The target is dihydrodipicolinate reductase from Alphaproteobacteria.

Target sequence: MHLRLTAAALLFALPAFAQDLATGEAITAAISGNTVQGSMVASGAYTEFYAEDGTIKGDGYTGTWKVEGDTMCFDYGEGANCWGVRINGDQVAWIKDGAEDGTGTLVKGNPNNF

Starting antibody Fv: VH: QVQLQESGPGLVKPSETLSLTCTVSGFSITFFGWHWVRQAPGKGLEWLGVILSDGRTYYNTPFTSRLTISVDTSKNQFSLKLSSVTAADTAVYYCARFYFNALNHWGQGTLVTVSS VL: EIVLTQSPDFQSVTPKEKVTITCRASQSVNNGLHWYQQKPDQSPKLLIKHYSTLESGIPSRFSGSGSGTDFTLTINSLEAEDAATYYCQQSSSFPFTFGQGTKLEIK

In silico complex, binder last:
Amino acid sequence: MHLRLTAAALLFALPAFAQDLATGEAITAAISGNTVQGSMVASGAYTEFYAEDGTIKGDGYTGTWKVEGDTMCFDYGEGANCWGVRINGDQVAWIKDGAEDGTGTLVKGNPNNF
Amino acid sequence: QVQLQESGPGLVKPSETLSLTCTVSGFSITFFGWHWVRQAPGKGLEWLGVILSDGRTYYNTPFTSRLTISVDTSKNQFSLKLSSVTAADTAVYYCARFYFNALNHWGQGTLVTVSS
Amino acid sequence: EIVLTQSPDFQSVTPKEKVTITCRASQSVNNGLHWYQQKPDQSPKLLIKHYSTLESGIPSRFSGSGSGTDFTLTINSLEAEDAATYYCQQSSSFPFTFGQGTKLEIK
């Protein structure tokens, strides 16, 4: 009788938060010193380098980033906006209130020399 | 200090093309989304379309055959052209910036009257 | 296209009263529902983004709530300066759409 599988499956459905959204430590490890190239549903394509000192560097613009709790926050001079982050390998998704507002691909370092 | 300013003719003849420019200061037009919204006298807001940071455009369904939104990055401007206008196109035209979630900066609006 | 229907179209209100305005979407807009205030002869002004987040500089008497297809803007103690037209707007999918507007007047 394989009764253990039923109970374990229901209990481990709740850890989907850990699988769906990264912790602040996982965000920092993945993002700091690296580039994301992606697209926001409502804004279009982006490529941004997230410097270890908390600077965002893009093509002709800058901003600041930080991790607050289990969210990543972005500020381009008009206040911070924060998303949860889903990380799967080199793929990231920007999550707010359960909705995916954008996606991106992690690239090591600063290959665009921003 | 992000500011948006619409400019263009206030009077356009029927069947001609309405052409407006939005000049953006204090922020790069190569980032986020840039929208046109209009409001006929005494009526509500009507979303016209957007140009995104990668040049993709989306237009509201009634305007897909008549509307062109474009960007001039060297002047930090984006523009609207609406062809074959009629009196129904008389409205105040606003440009606006989509910052993360919502349209957080708007131009003052410019009235365009379509009349013979 | 997602249709947003506001209620009421018009309301005459007394200062200090609580006012509620509703916005119903024809399909789910998830978190992409926003509220704007427009005073006569002025551009719209963003009040609330993501259905419940106040924009910087907006008085705390304004609040938003909702889920799925039903959203509410609340003014907890109306002030005379709040006489304006209020619009909901969705950014969940293109084309973006506005509600038809709700005009508030002071009695």

All structures and outcomes here are computed predictions, plausible but not checked by experiment.

## Design 1: H:F98L

H:F98L, in CDR-H3, is predicted to stabilize the complex. (H: and L: mark the antibody's heavy and light chains, each numbered sequentially; target residues have no prefix.) Both phenylalanine and leucine rest against A42 in a target loop, while elsewhere L:H50 loses its contact with K96. The smaller hydrophobic side chain may fit more comfortably, though the contacts alone do not explain the gain. This becomes the working design.

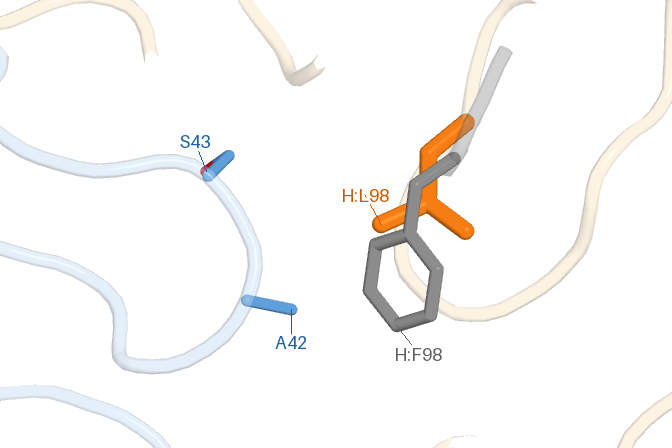
H:F98L beside target A42 and S43, with the old side chain in gray, the new one in orange and target residues in blue. The close-ups each come from a single predicted structure, whose polar contacts are dashed; the text goes by what most predictions agree on, which may be fewer bonds.

## Design 2: L:F94D

The CDR-L3 swap L:F94D is predicted to destabilize the complex severely. Phenylalanine only grazes V41 and A42, yet with aspartate the antibody has no reliable modelled position on the target. A charge beside these nonpolar residues may lose water without gaining a partner. The working design keeps L:F94.

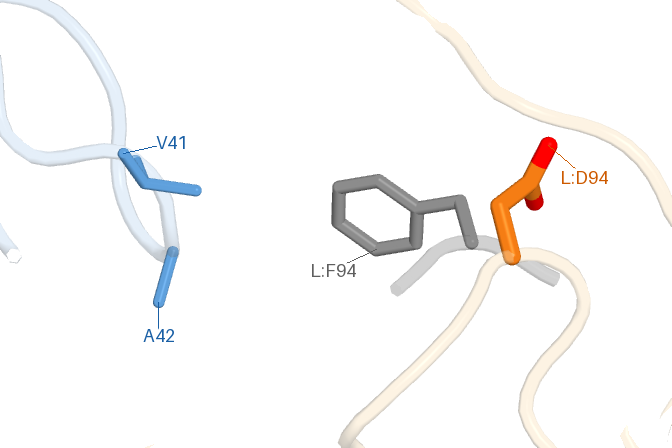
L:F94D with target V41 and A42.

## Design 3: H:S53T

Predicted stability is essentially unchanged by H:S53T in CDR-H2. Threonine reproduces serine's backbone-to-backbone hydrogen bond with S43, as well as its bonds to the backbone of S43 and A45. Both side chains offer this target strand a hydroxyl, and the extra methyl seems to add nothing. Serine stays.

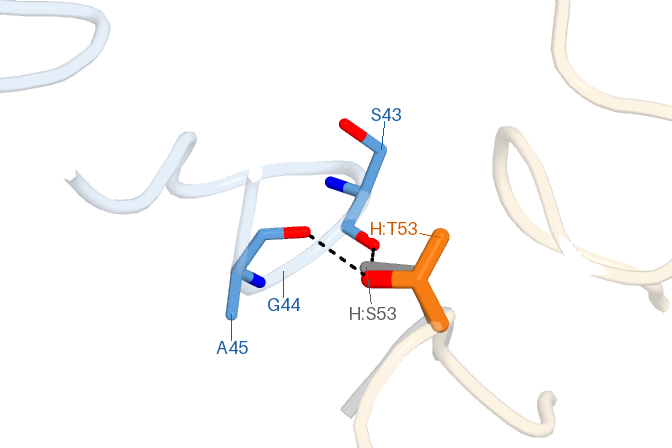
H:S53T alongside target S43, G44 and A45.

## Design 4: H:R56F

H:R56F, also in CDR-H2, is predicted to neither stabilize nor destabilize the complex. Arginine brushes S39, M40 and G44, whereas phenylalanine finds no lasting contact. There appears to be little to lose here, and the ring gains nothing. The swap is not carried forward.

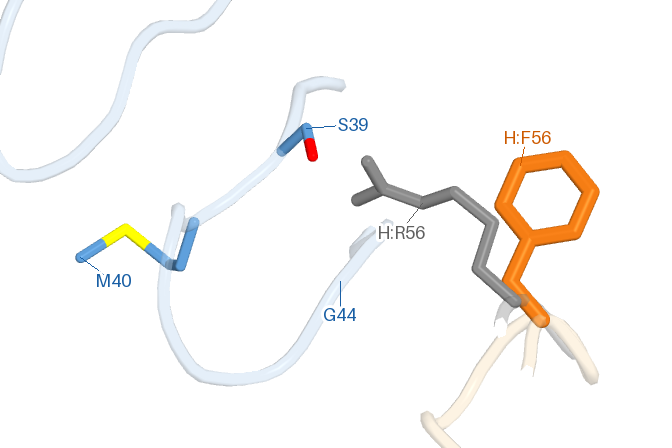
H:R56F with target S39, M40 and G44.

## Design 5: L:Y51N

With L:Y51N in CDR-L2, the complex is predicted to be about as stable as before. Tyrosine's marginal contact with D97 disappears, and asparagine makes no steady replacement, suggesting that the ring contributes little. The working design retains tyrosine.

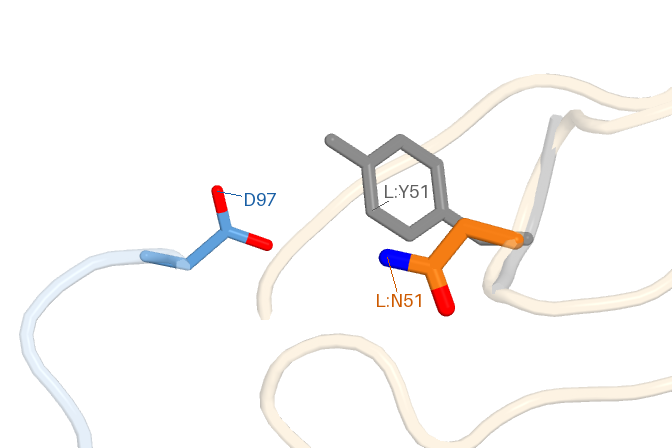
L:Y51N and target D97.

## Design 6: H:F32I

Strong destabilization is predicted for H:F32I in CDR-H1. Phenylalanine lies against Y76 in a target loop; with isoleucine, the arrangement of the complex becomes uncertain. Hydrophobicity alone seems insufficient, perhaps because a branched side chain cannot match the way two aromatic rings fit together. H:F32 is kept.

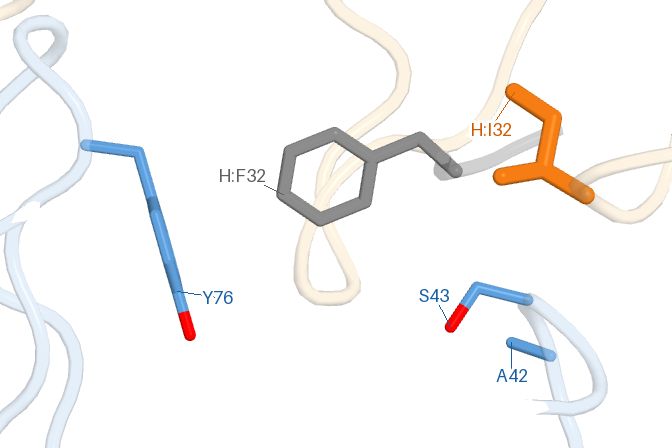
H:F32I with target A42, S43 and Y76.

## Design 7: L:N31Y

In CDR-L1, L:N31Y is predicted to stabilize the complex. Asparagine sits against K96 and D97. Tyrosine preserves both contacts and also reaches D101, packing against it and forming a hydrogen bond. The longer side chain, tipped with a hydroxyl suited to an acidic partner, probably accounts for the benefit. L:N31Y joins H:F98L in the working design.

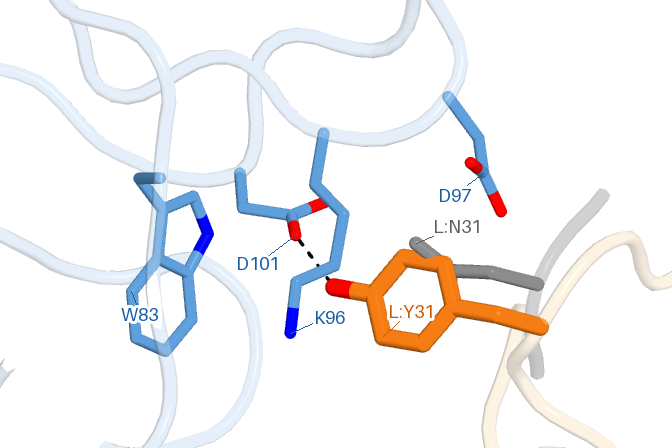
L:N31Y among target W83, K96, D97 and D101.

## Design 8: H:Y99L

The CDR-H3 swap H:Y99L leaves predicted stability about level. Tyrosine hydrogen-bonds to D75 and the backbone of Y76, E78 and G79, and packs against Y76 and E78. Leucine keeps only a faint contact with Y76. Meanwhile, L:H50 regains contact with K96 and L:Y51 forms a hydrogen bond to D97, which may offset the loss. Tyrosine's bonds may also be worth less than they appear, since they replace bonds to water. The working design keeps H:Y99.

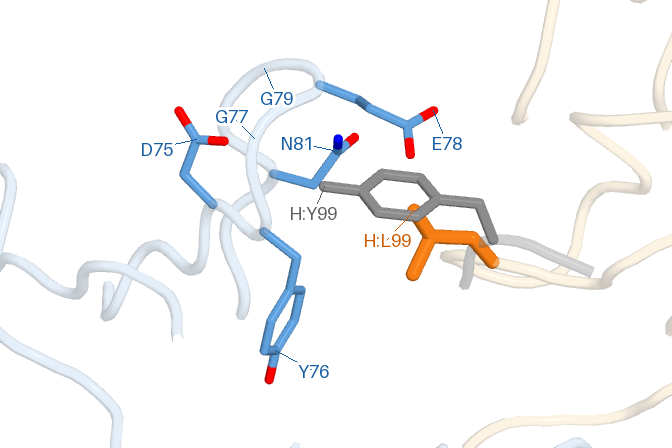
H:Y99L with target D75, Y76, G77, E78, G79 and N81.

## Design 9: H:R97Y

H:R97Y, at the base of CDR-H3, is predicted to destabilize the complex greatly. Arginine forms a salt bridge with E78, and the tyrosine variant cannot be placed on the target with confidence. A neutral ring cannot balance the glutamate's charge, which is a likely cause. Arginine remains.

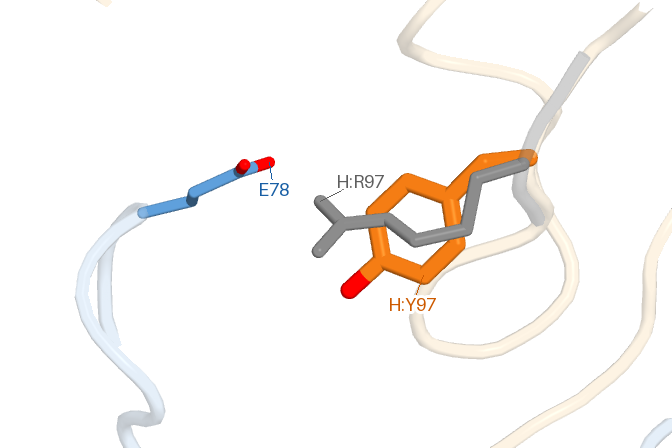
H:R97Y and target E78.

## Design 10: H:Y99H

A large loss of stability is predicted for H:Y99H. Where tyrosine engages the stretch from D75 to G79, histidine yields no dependable bound structure. Lost hydrogen bonds cannot be the whole explanation, because leucine gives them up too and is tolerated. The position may need a fairly hydrophobic side chain, which the more polar histidine fails to supply. The swap is dropped.

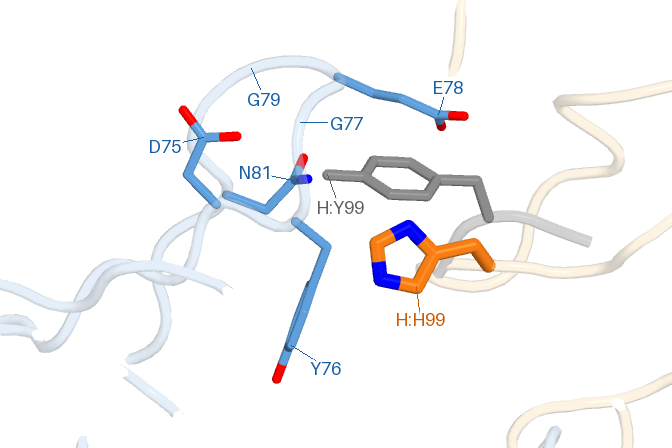
H:Y99H with target D75, Y76, G77, E78, G79 and N81.

## Design 11: L:G32K

L:G32K, in CDR-L1, is predicted to stabilize the complex. Glycine has no persistent target contact, but lysine extends to form a salt bridge with D101, already a partner of L:Y31. Nearby, L:N30 gains a hydrogen bond to the backbone of D97. A positive charge at this acidic patch plausibly drives the gain, and the working design takes up the swap.

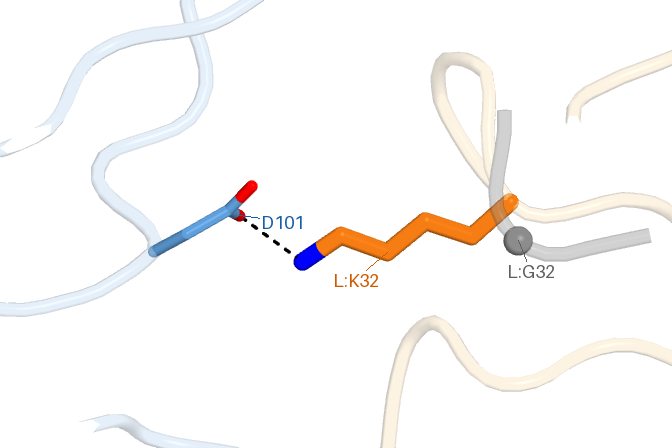
L:G32K and target D101.

## Design 12: L:N30E

Little change in stability is predicted for L:N30E in the same loop. Asparagine's hydrogen bond to the D97 backbone gives way to a glancing contact between glutamate and A99. That bond therefore seems dispensable, which points to the salt bridge as the main benefit of L:G32K. L:N30 stays.

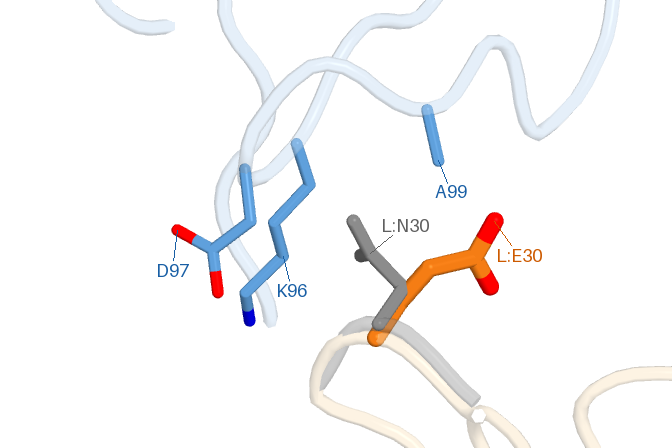
L:N30E with target K96, D97 and A99.

## Design 13: H:F100S

In CDR-H3, H:F100S is predicted to destabilize the complex sharply. Phenylalanine nestles among F74, Y76, N81 and W83, whereas the serine variant has no well-defined binding mode. A small polar side chain would presumably leave this largely aromatic pocket unfilled. The working design retains phenylalanine.

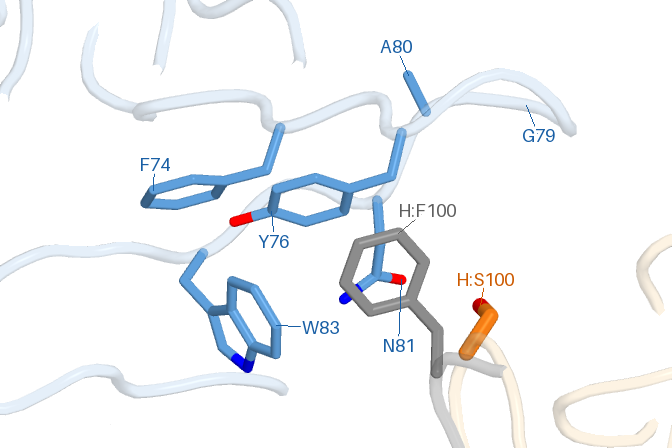
H:F100S, laid onto the earlier design's pose, with target F74, Y76, G79, A80, N81 and W83.

## Design 14: L:K32Y

The CDR-L1 swap L:K32Y is predicted to destabilize the complex. Tyrosine rests against A99 and D101 and hydrogen-bonds to D101, but lysine's salt bridge is gone. Charge pairing appears more valuable here than added packing and a neutral hydrogen bond. Lysine is kept.

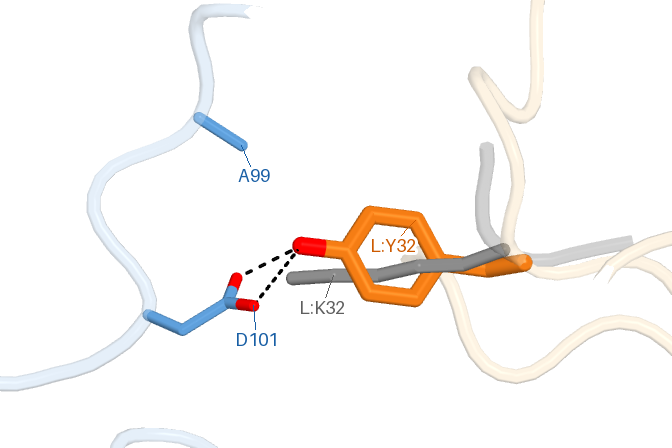
L:K32Y with target A99 and D101.

## Design 15: H:R97T

H:R97T is predicted to leave the complex far less stable. Threonine cannot replace the salt bridge to E78, and no trustworthy placement of the antibody emerges. Since small threonine and bulky tyrosine both fare badly, the missing charge is a likelier explanation than size alone. H:R97 stays.

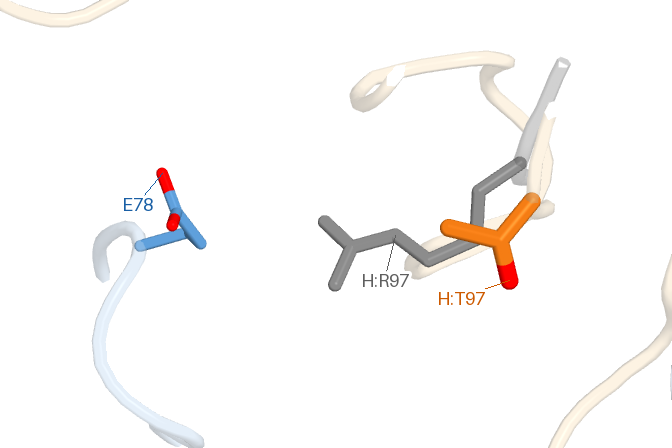
H:R97T and target E78.

## What the predictions favor

Design 11, combining H:F98L/L:N31Y/L:G32K, is the best of the series and is predicted to form a far more stable complex than the starting antibody.

Final sequence: VH: QVQLQESGPGLVKPSETLSLTCTVSGFSITFFGWHWVRQAPGKGLEWLGVILSDGRTYYNTPFTSRLTISVDTSKNQFSLKLSSVTAADTAVYYCARLYFNALNHWGQGTLVTVSS VL: EIVLTQSPDFQSVTPKEKVTITCRASQSVNYKLHWYQQKPDQSPKLLIKHYSTLESGIPSRFSGSGSGTDFTLTINSLEAEDAATYYCQQSSSFPFTFGQGTKLEIK

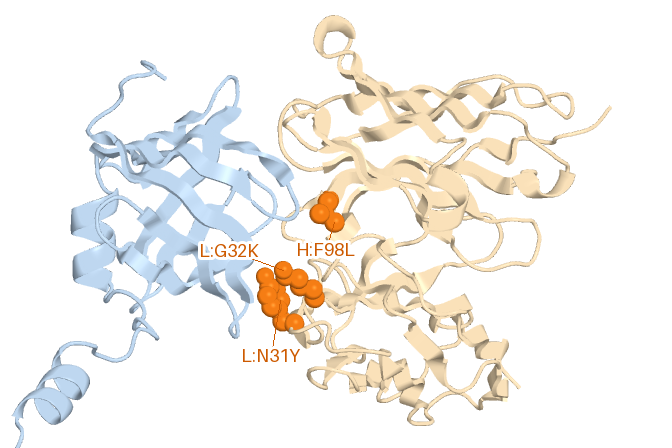
The whole final complex, with the target in pale blue, the antibody in pale orange and side chains that differ from the start as orange spheres.

The predictions favor a heavy chain anchored around the target's Y76 and E78 loop: aromatic rings at H:F32 and H:F100, and a positive charge at H:R97. Leucine is preferred to phenylalanine at H:98, while H:99 accepts tyrosine or leucine and H:53 accepts serine or threonine. On the light chain, the favored pairing is with D101, through a hydrogen bond from L:Y31 and a salt bridge from L:K32. The swaps tried at H:56, L:30 and L:51 make little difference.

The predictions argue against neutral replacements for H:R97 or L:K32, removing the rings at H:F32 or H:F100, histidine at H:99, and aspartate at L:94 beside the target's nonpolar V41 and A42.